Interviewer: The target is a phosphopantetheine-binding protein from Actinomycetes, possibly a single domain of it, and the site is a mostly helical surface with a few loop residues. The binder is an antibody Fv, numbered sequentially along each chain.

Target sequence: MTNTEAALTQAHTRVVGTLSEMIRRDVGALSADKRIVDDLGLDSTSILELLMKLEDEFGVEFDPDTFEPRHFETIGTLTEYVAGQAEEQD

Starting heavy and light chains: VH: QVQLQQSGPRLVRPSQTLSLTCAISGDSIKIKTLLWSWIRQSPSRGLEWLGRTLAFFGGLNDYAVSVKSRITVNPDTSRNQFTLQLNSVTPEDTALYYCARQKFTSDGDIPDAFDYWGQGTLVTVSS VL: QSALTQPASVSGSPGQSITISCTGTSSDGGPQDKVNWYQQHPDKAPKVLLYEVSKGNSGVSSRFSGSKSGNTASLTISGLQAEDQADYHCSSKGDSGLDVFGGGTKLTVL

Predicted complex (target, then binder):
């Protein structure tokens, strides 16, 4: 496993852990291909809560000039965005 | 002091697009804990929430089911404003339109009430 | 029709107390736990009175109080005054988790 793959795996675990606690679902049901809106049913206010919890979890501040709707399409795309932000802000 | 100032045409013909603008002063549309909504009011339906945007995250939007096929809410962060576009209007879309701000409760639980409202724009849809 | 049901009108005399109800219409569910109340005078935008069932907005008189029992939220106005004559709206989250309003109540002060 490459360093990038290990970082994404760790980020995925932390994202899924945060999401599981917030919406009270088992982590096993929260695969990377799940759509945050269409599959998990989160509205904009729940997504805002999730993103604020992820900022705290990863110790980062998301940049409104670079954050785009595609970044929270799925758990996987969100994980990639968060992992990238954590690396750049280290 | 937060103020919401509305502008836009007051008469729209059927099948056209209704467009309204809400300009924000005393606050920033980029504040990530704020939601910006359009609400309309008519004698037959009372107050009706139409949709909202969270401009900080690139326009994360929610829309009411009754209008979701026709509505777009667009933030404009450079001008500190947001717009409503409602396509293919009919006379049933005649209403007093408001923009409004919504923020989370102090305990961060869910979005709270609409605490600041624009002055209202009466839009008539008629031939 | 609205997911939240309010009486179309209520009336009272100065000094009396009146109550406006807001009842959910979904599958035996009441209004969500977070119910908000707005006052609207003629030709004015609504103004929030209460949020989260019973919490008063800044500057709102303690004559306005809110409660909830089962699927019905209530706004009570004590010591009714002429300036209380207005429309009153409740709001909450519908079954979809999106905002909904009640049909509104016209309060007449006799």
């Amino acid at each position: 496993m490459t360093n990038t793959e290990a970082a994404l795996t760790q980020a995925h675990t932390r994202v899924v852990g945060t999401l599981s606690e917030m919406i009270r679902r088992d982590v096993g049901a929260l695969s990377a291909d799940k759509r945050i809106v269409d599959d998990l049913g989160l509205d904009s206010t729940s997504i805002l809560e999730l993103l604020m919890k992820l900022e705290d979890e990863f110790g980062v501040e998301f940049d409104p000039d670079t954050f785009e709707p595609r970044h929270f399409e799925t758990i996987g795309t969100l994980t990639e965005y968060v992992a990238g932000q954590a690396e750049e802000q280290d | 002091q937060v103020q919401l100032q509305q502008s836009g045409p007051r008469l729209v013909r059927p099948s056209q697009t209704l467009s309204l603008t809400c300009a924000i002063s005393g606050d920033s549309i980029k504040i990530k804990t704020l939601l910006w909504s359009w609400i309309r009011q008519s004698p037959s339906r009372g107050l009706e929430w139409l949709g909202r945007t969270l401009a900080f995250f690139g326009g994360l939007n929610d829309y009411a089911v009754s209008v979701k096929s026709r509505i777009t809410v667009n933030p404009d962060t450079s001008r500190n404003q947001f717009t409503l576009q409602l396509n293919s209007v009919t006379p049933e879309d005649t209403a007093l339109y408001y923009c409004a701000r919504q923020k989370f409760t102090s305990d961060g639980d869910i979005p709270d009430a609409f605490d600041y409202w624009g002055q209202g724009t009466l839009v008539t849809v008629s031939s | 029709q609205s997911a939240l049901t309010q009486p179309a009108s209520v009336s009272g005399s100065p000094g009396q107390s009146i109550t406006i109800s807001c009842t959910g219409t979904s599958s035996d569910g009441g209004p969500q736990d977070k119910v908000n109340w707005y006052q609207q005078h003629p030709d004015k935008a609504p103004k929030v009175l209460l949020y989260e069932v019973s919490k008063g907005n800044s500057g709102v008189s303690s004559r306005f109080s809110g409660s909830k029992s089962g699927n019905t939220a209530s706004l009570t106005i004590s010591g009714l005054q002429a300036e209380d004559q207005a429309d009153y709206h409740c709001s909450s989250k519908g079954d979809s988790g999106l905002d909904v309003f009640g049909g509104g109540t016209k309060l007449t002060v006799l």

How should I read the results?

Designer: Structures and binding effects alike are computed, so experiments might show something different. Each step makes one or more replacements in the best design so far.

Interviewer: Is complex formation favoured or disfavoured by heavy Phe56Glu?

Designer: Disfavoured, in the prediction, so the starting design stays. The replacement trades an aromatic ring in CDR-H2 for a negative charge. Neither design has a reliable placement on the target, so contacts cannot explain the result.

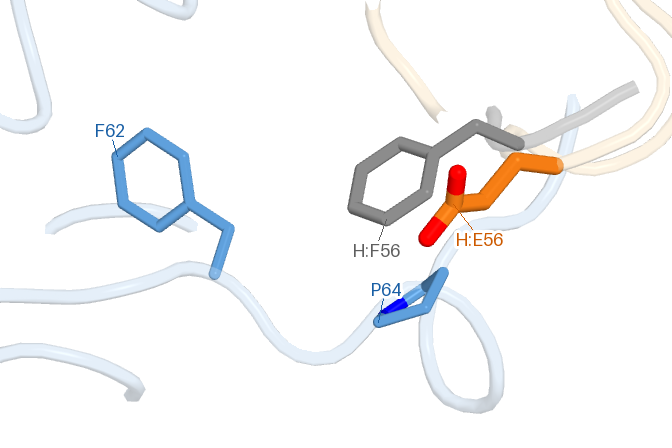
Heavy Phe56Glu, with the old side chain in gray, the new one in orange, and target Phe62 and Pro64 in blue. In every panel, a dashed line is a polar contact in that particular model; the discussion ignores those that don't recur across predictions.

Interviewer: After heavy Lys32Glu and Arg52Asn, does the binder attach better than before?

Designer: No, it is predicted to attach less well, and both are dropped. The pair reverses a positive charge in CDR-H1 and removes another in CDR-H2. That might suit this acidic target poorly, but the binding geometry is uncertain and neither replacement is isolated.

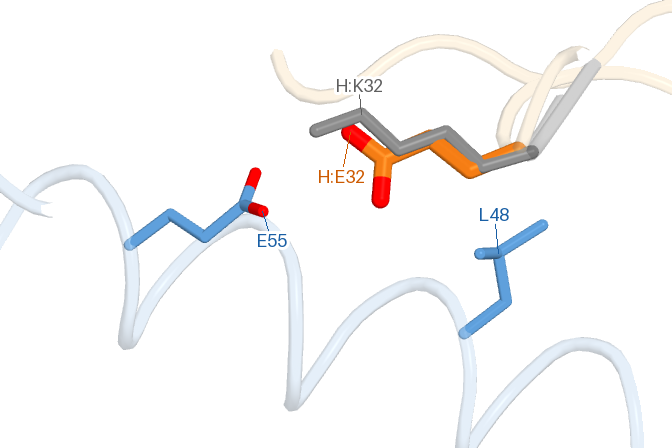
Heavy Lys32Glu, with target Leu48 and Glu55.

Interviewer: Would heavy Lys32Ile with Leu54Tyr be expected to raise or lower binding?

Designer: Lower it, most likely, so neither is kept. CDR-H1 exchanges a charge for a branched hydrocarbon, and CDR-H2 gains a larger, more polar side chain. Without a dependable model of the complex, I cannot say which matters.

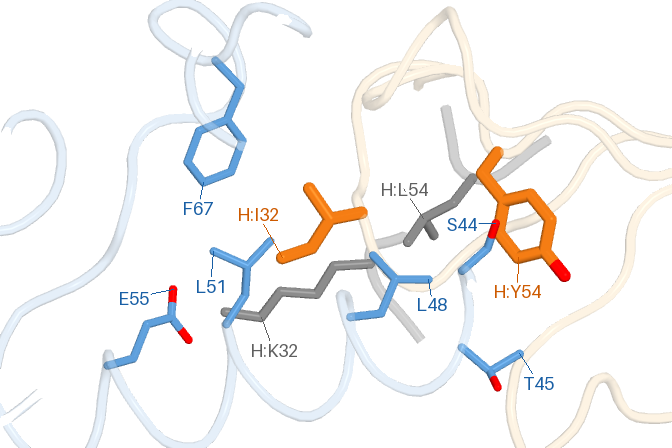
Heavy Lys32Ile and Leu54Tyr, with target residues including Ser44, Leu48 and Glu55.

Interviewer: Is the heavy Phe57Val variant a poorer binder than the best design so far?

Designer: No, it is predicted to be about equivalent, and phenylalanine stays. Valine is much smaller, but neither version settles into a clear position on the target, so this says little about what that CDR-H2 ring could do in a formed interface.

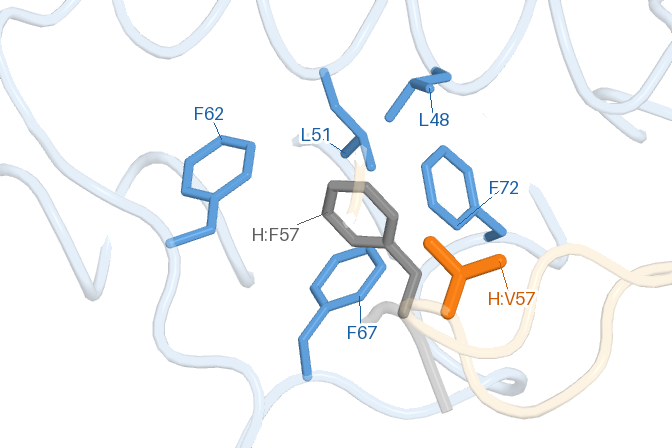
Heavy Phe57Val, with target Leu48, Leu51, Phe62, Phe67 and Phe72.

Interviewer: Is heavy Phe56Tyr with Gly58Leu bad news for binding?

Designer: No, the prediction is good news, and both CDR-H2 replacements are carried forward. The binder now has a credible placement where it had none. Heavy Tyr56 rests against target Pro64 and hydrogen-bonds to target Glu61, while heavy Leu58 grazes target Phe67 and Pro69. Tyrosine keeps the ring and adds a hydroxyl, and replacing glycine may steady the loop, but the credit belongs to the pair.

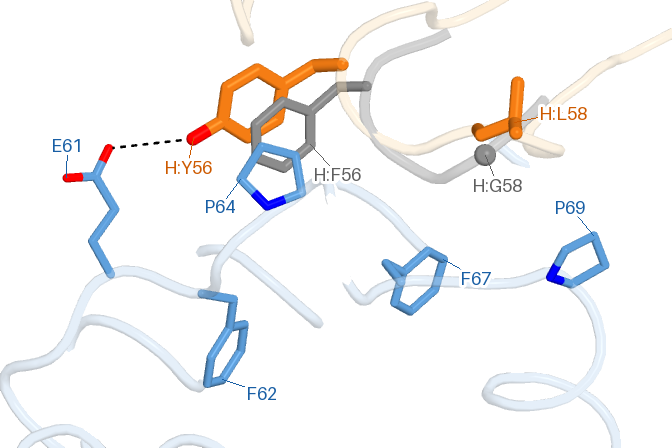
Heavy Phe56Tyr and Gly58Leu, with target Glu61, Phe62, Pro64, Phe67 and Pro69.

Interviewer: Suppose heavy Phe57Leu is introduced. What happens to binding?

Designer: Predicted binding decreases, so phenylalanine remains. In the best design so far, its ring nestles among target Leu48, Leu51, Phe62, Pro64 and Phe67. With leucine, the placement becomes uncertain again. I infer that this hydrophobic patch suits a broad, flat ring better than a smaller, branched side chain.

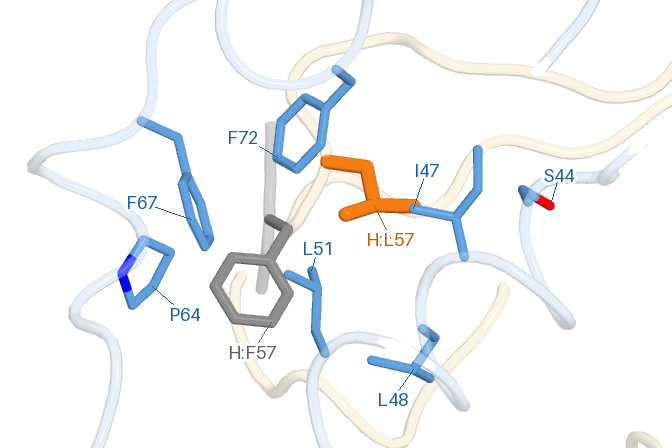
Heavy Phe57Leu, with target residues including Leu48, Leu51, Pro64 and Phe67.

Interviewer: Does heavy Leu35Phe favour or disfavour formation of the complex?

Designer: It is predicted to favour it strongly, and it joins the best design so far. Leucine at this CDR-H1 position only brushes target Thr45, whereas phenylalanine lies against target Ser44, Thr45 and Leu48. The larger ring seems to reach a helical surface that leucine leaves mostly uncovered. Packing also appears elsewhere, between heavy Leu58 and target Pro69, and between heavy framework Asp62 and target Asp43.

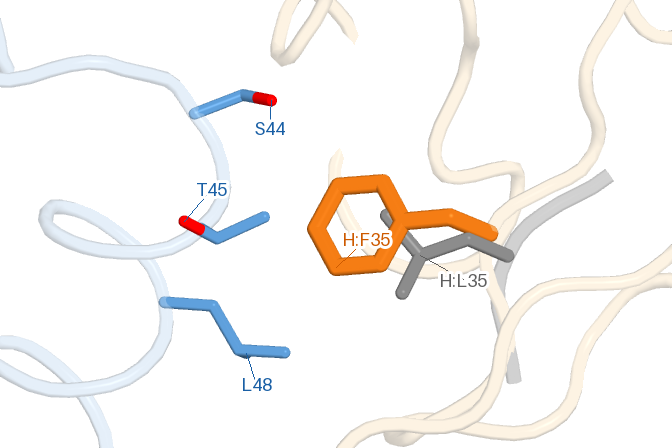
Heavy Leu35Phe, with target Ser44, Thr45 and Leu48.

Interviewer: With heavy Phe35Gln, does the binder attach better?

Designer: No, it is expected to attach less well, and the ring is retained. Glutamine hydrogen-bonds to target Thr45 but gives up the packing across target Ser44, Thr45 and Leu48. Heavy Lys32 gains contact with target Met52, and heavy Asn61 a backbone hydrogen bond with target Ser44. Apparently these do not make up for the surface the ring covers.

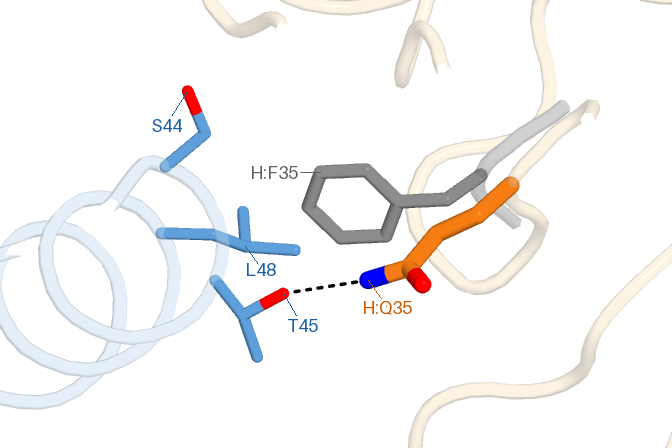
Heavy Phe35Gln, with target Ser44, Thr45 and Leu48.

Interviewer: Should heavy Gly59Val with Ile110Lys raise or lower binding?

Designer: Lower it, by a large predicted margin, so both are discarded. Heavy Gly59 in CDR-H2 lightly touches target Pro69 and Phe72, while valine holds no lasting contact. Neighbouring contacts go too: heavy Phe57 loses target Phe62, heavy Leu58 loses target Pro69, and heavy Leu60 loses target Leu48. Valine may distort a loop shape that glycine permits. Heavy position 110, in CDR-H3, has no steady contact either way, but the lysine could act indirectly.

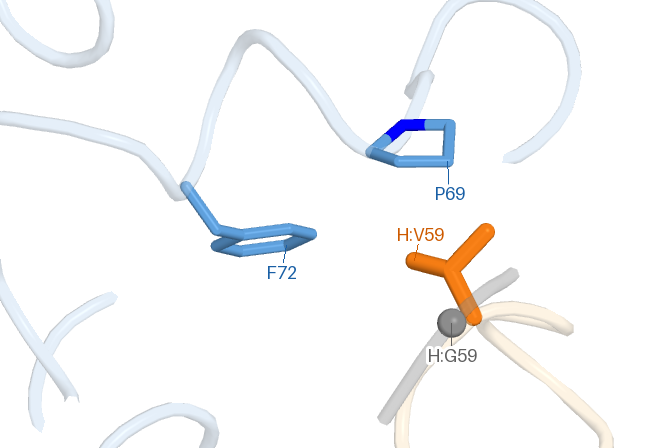
Heavy Gly59Val, with target Pro69 and Phe72.

Interviewer: Is the variant with heavy Arg52Thr and Leu60Ile a poorer binder?

Designer: Yes, a far poorer one in the prediction, and it is set aside. Beforehand, heavy Arg52 leans on target Thr45, and heavy Leu60 fits among target Ser44, Ile47, Leu48, Phe67 and Phe72. After these CDR-H2 replacements, the binder cannot be placed reliably. Threonine has much less reach than arginine, and isoleucine branches closer to the backbone than leucine, so either could spoil the fit.

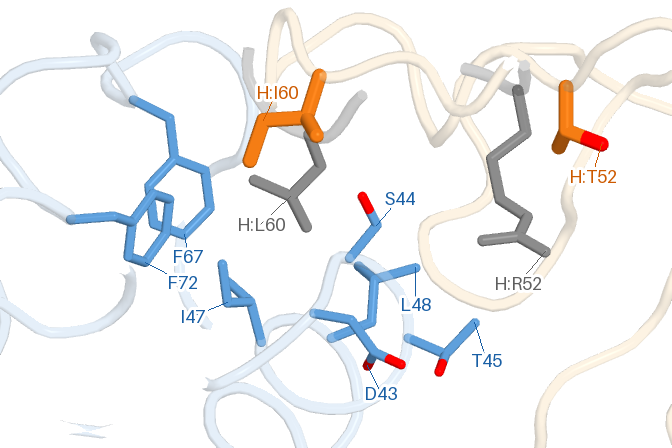
Heavy Leu60Ile and Arg52Thr, with target residues including Thr45, Ile47, Leu48 and Phe72.

Interviewer: Is heavy Leu58Phe bad news for binding?

Designer: Neither good nor bad, as modelled, so leucine stays. Both side chains rest on target Pro69, and the variant loses the contact between heavy Leu60 and target Leu48. The extra bulk finds no new partner, which may be why it brings no benefit.

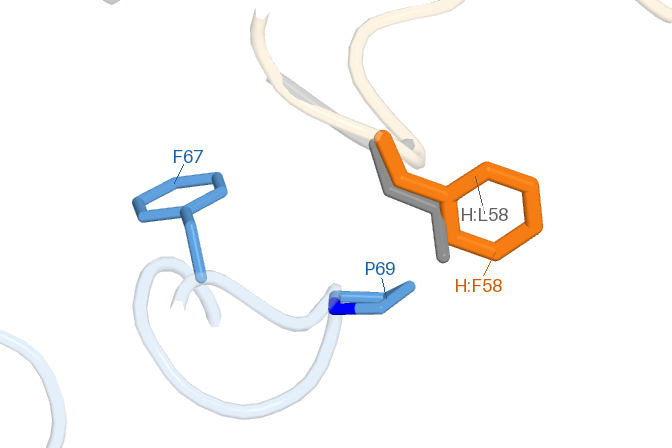
Heavy Leu58Phe, with target Phe67 and Pro69.

Interviewer: What happens to binding with heavy Lys30Leu?

Designer: Computed binding stays about level, and lysine is kept. This CDR-H1 lysine touches target Pro64 and forms a salt bridge with target Asp65, while leucine maintains neither contact. The bridge may be worth little overall, as is common where water competes for the charges.

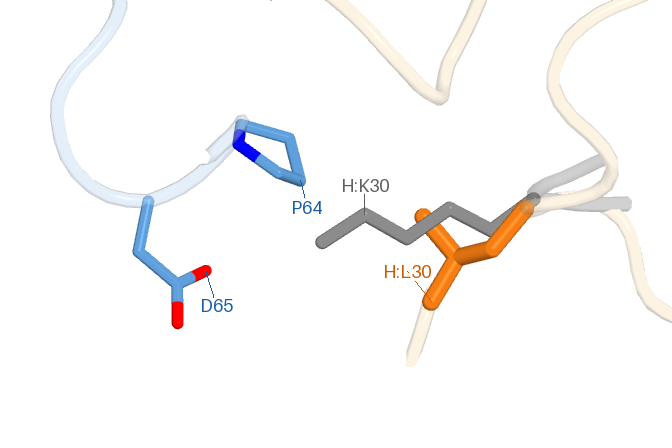
Heavy Lys30Leu, with target Pro64 and Asp65.

Interviewer: Is complex formation favoured or disfavoured by heavy Ile110Gly?

Designer: Favoured, according to the prediction, and glycine is carried forward. Neither residue makes a lasting contact with the target, so contacts do not explain the gain. Glycine might let CDR-H3 adopt a more suitable shape, but that is conjecture.

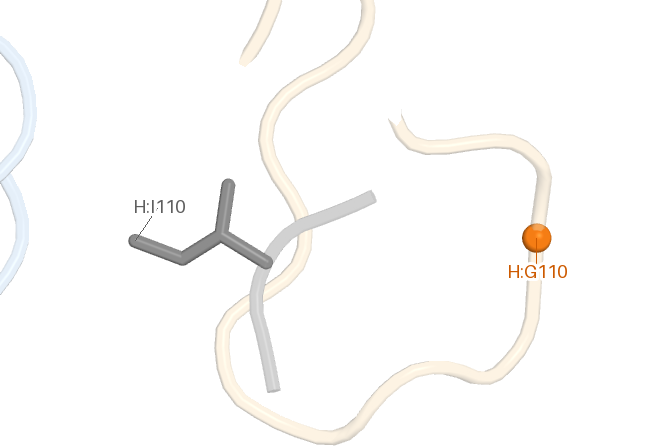
Heavy Ile110Gly, with the old binder laid onto the new pose and no target residue close enough to draw.

Interviewer: Does the binder attach better after heavy Phe35Ser and Phe57Ala?

Designer: No, it is predicted to attach far less well, so both rings stay. Heavy Ser35 has no stable contact, and heavy Ala57 keeps only target Phe67 from the hydrophobic patch. Heavy Leu60 also loses target Leu48 and Phe67, and heavy Phe104 loses target Glu49, although heavy Leu54 picks up target Ser44. Removing both rings probably hollows out the interface, but this step cannot apportion the loss.

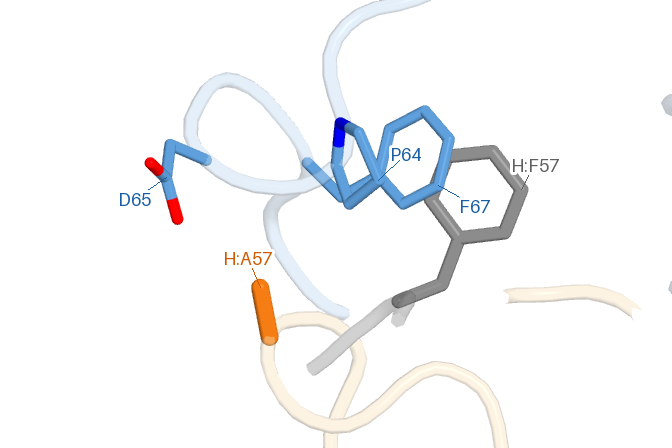
Heavy Phe57Ala, with the old binder laid onto the new pose, and target Pro64, Asp65 and Phe67.

Interviewer: In the current best design, would heavy Phe57Leu raise or lower binding?

Designer: Lower it, and the expected drop is large, so it is not adopted. This time leucine can be placed, against target Leu51, Phe67 and Phe72, but it lacks the ring's contacts with target Leu48, Phe62 and Pro64. Heavy Leu60 comes away from target Leu48 and Phe67, and heavy Lys30 loses its bridge to target Asp65. The ring appears both to span the patch and to help seat its neighbours.

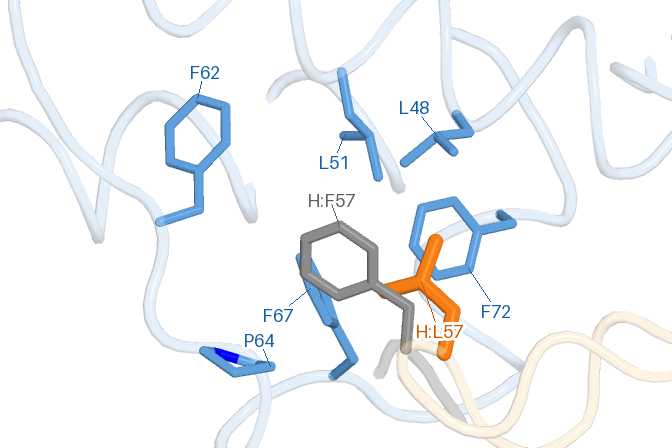
Heavy Phe57Leu, with target Leu48, Leu51, Phe62, Pro64, Phe67 and Phe72.

Interviewer: Does heavy Ser106Arg with light Gly97Arg make a poorer binder?

Designer: No, a roughly equivalent one by prediction, and neither is kept. In CDR-H3, where serine has no steady contact, heavy Arg106 lies against target Met52 and forms a salt bridge with target Asp56. In CDR-L3, where glycine just skims target Asp43, light Arg97 packs and pairs with that aspartate and hydrogen-bonds to target Ser46. However, light Lys93 loses its bonds to target Asp43 and Thr45. The new interactions may partly just displace existing ones.

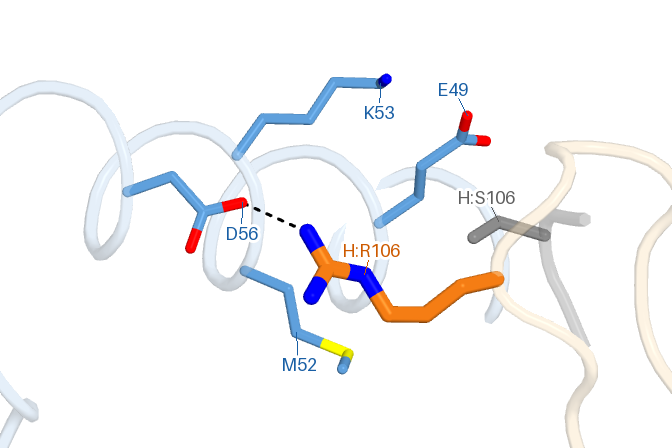
Heavy Ser106Arg, with target Glu49, Met52, Lys53 and Asp56.

Interviewer: Is heavy Phe57Leu together with Thr105Asn bad news for binding?

Designer: Yes, very bad news in the prediction, and the pair is dropped. Heavy Leu57 again meets target Leu51, Phe67 and Phe72. Heavy Leu60 loses target Leu48 and Phe67, which heavy Tyr56 now touches. Neither residue at heavy 105, in CDR-H3, engages the target steadily. Since heavy Phe57Leu alone causes a large drop, it is the likely cause here.

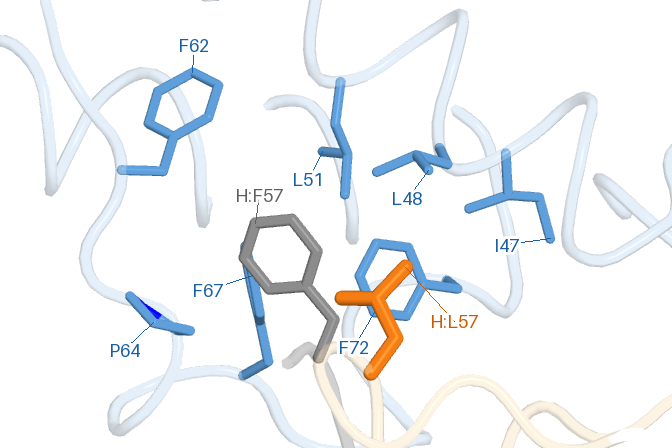
Heavy Phe57Leu, with target residues including Ile47, Leu48, Leu51, Phe67 and Phe72.

Interviewer: If light Lys93Tyr is introduced, what happens to binding?

Designer: Modelled binding decreases, so lysine stays. This CDR-L3 lysine forms a salt bridge with target Asp43 and a hydrogen bond with target Thr45. Tyrosine hydrogen-bonds to both but has no charge, which suggests that the aspartate prefers a positive partner. Other shifts may contribute, as heavy Leu60 loses target Phe67 while heavy Lys32 gains target Met52.

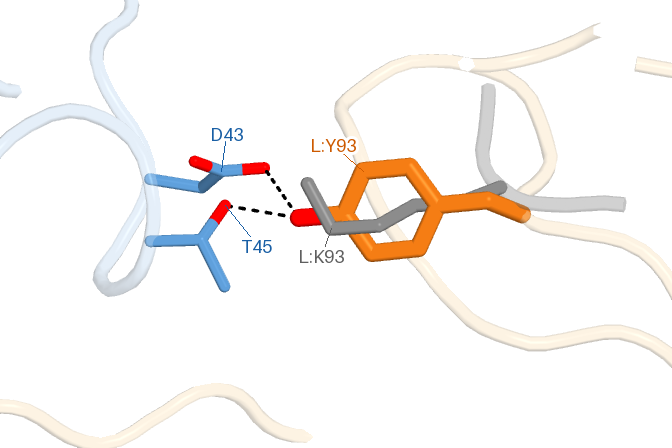
Light Lys93Tyr, with target Asp43 and Thr45.

Interviewer: Which design is best overall?

Designer: The one carrying heavy Leu35Phe, Phe56Tyr, Gly58Leu and Ile110Gly, with the light chain unchanged. It is predicted to bind far better than the start, with a confidently modelled interface.

Final sequences: VH: QVQLQQSGPRLVRPSQTLSLTCAISGDSIKIKTLFWSWIRQSPSRGLEWLGRTLAYFLGLNDYAVSVKSRITVNPDTSRNQFTLQLNSVTPEDTALYYCARQKFTSDGDGPDAFDYWGQGTLVTVSS VL: QSALTQPASVSGSPGQSITISCTGTSSDGGPQDKVNWYQQHPDKAPKVLLYEVSKGNSGVSSRFSGSKSGNTASLTISGLQAEDQADYHCSSKGDSGLDVFGGGTKLTVL

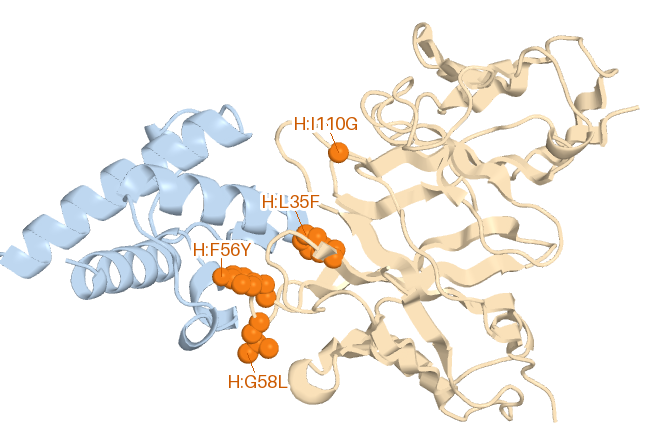
The whole final complex, with the target pale blue, the binder pale orange, and side chains that differ from the start as orange spheres.

Interviewer: What does this target want from a binder?

Designer: The predictions favour a closely fitted hydrophobic core around target Leu48. The clearest preferences are for phenylalanine at heavy 35, covering target Ser44, Thr45 and Leu48, and at heavy 57, spanning target Leu48, Leu51, Phe62, Pro64 and Phe67. Heavy Leu54, Leu60 and Phe104 complete the core, though no step isolates their contributions. Heavy Tyr56 covers target Pro64, and either leucine or phenylalanine at heavy 58 serves against target Pro69.

Around that core, they favour a positive charge at light 93, beside target Asp43. Heavy Asp62 hydrogen-bonds to target Ser44 despite lying near the like charge of target Asp43. Heavy Lys32 pairs with target Glu55, and heavy Lys30 with target Asp65, though the latter bridge seems dispensable. Glycine is favoured over isoleucine at heavy 110, and may be worth preserving at heavy 59.

The predictions argue against shrinking the rings at heavy 35 and 57, trading their packing for polar contacts, or making changes that pull heavy Leu60 away from the core. Extra salt bridges bring no assured gain when existing ones are lost in exchange.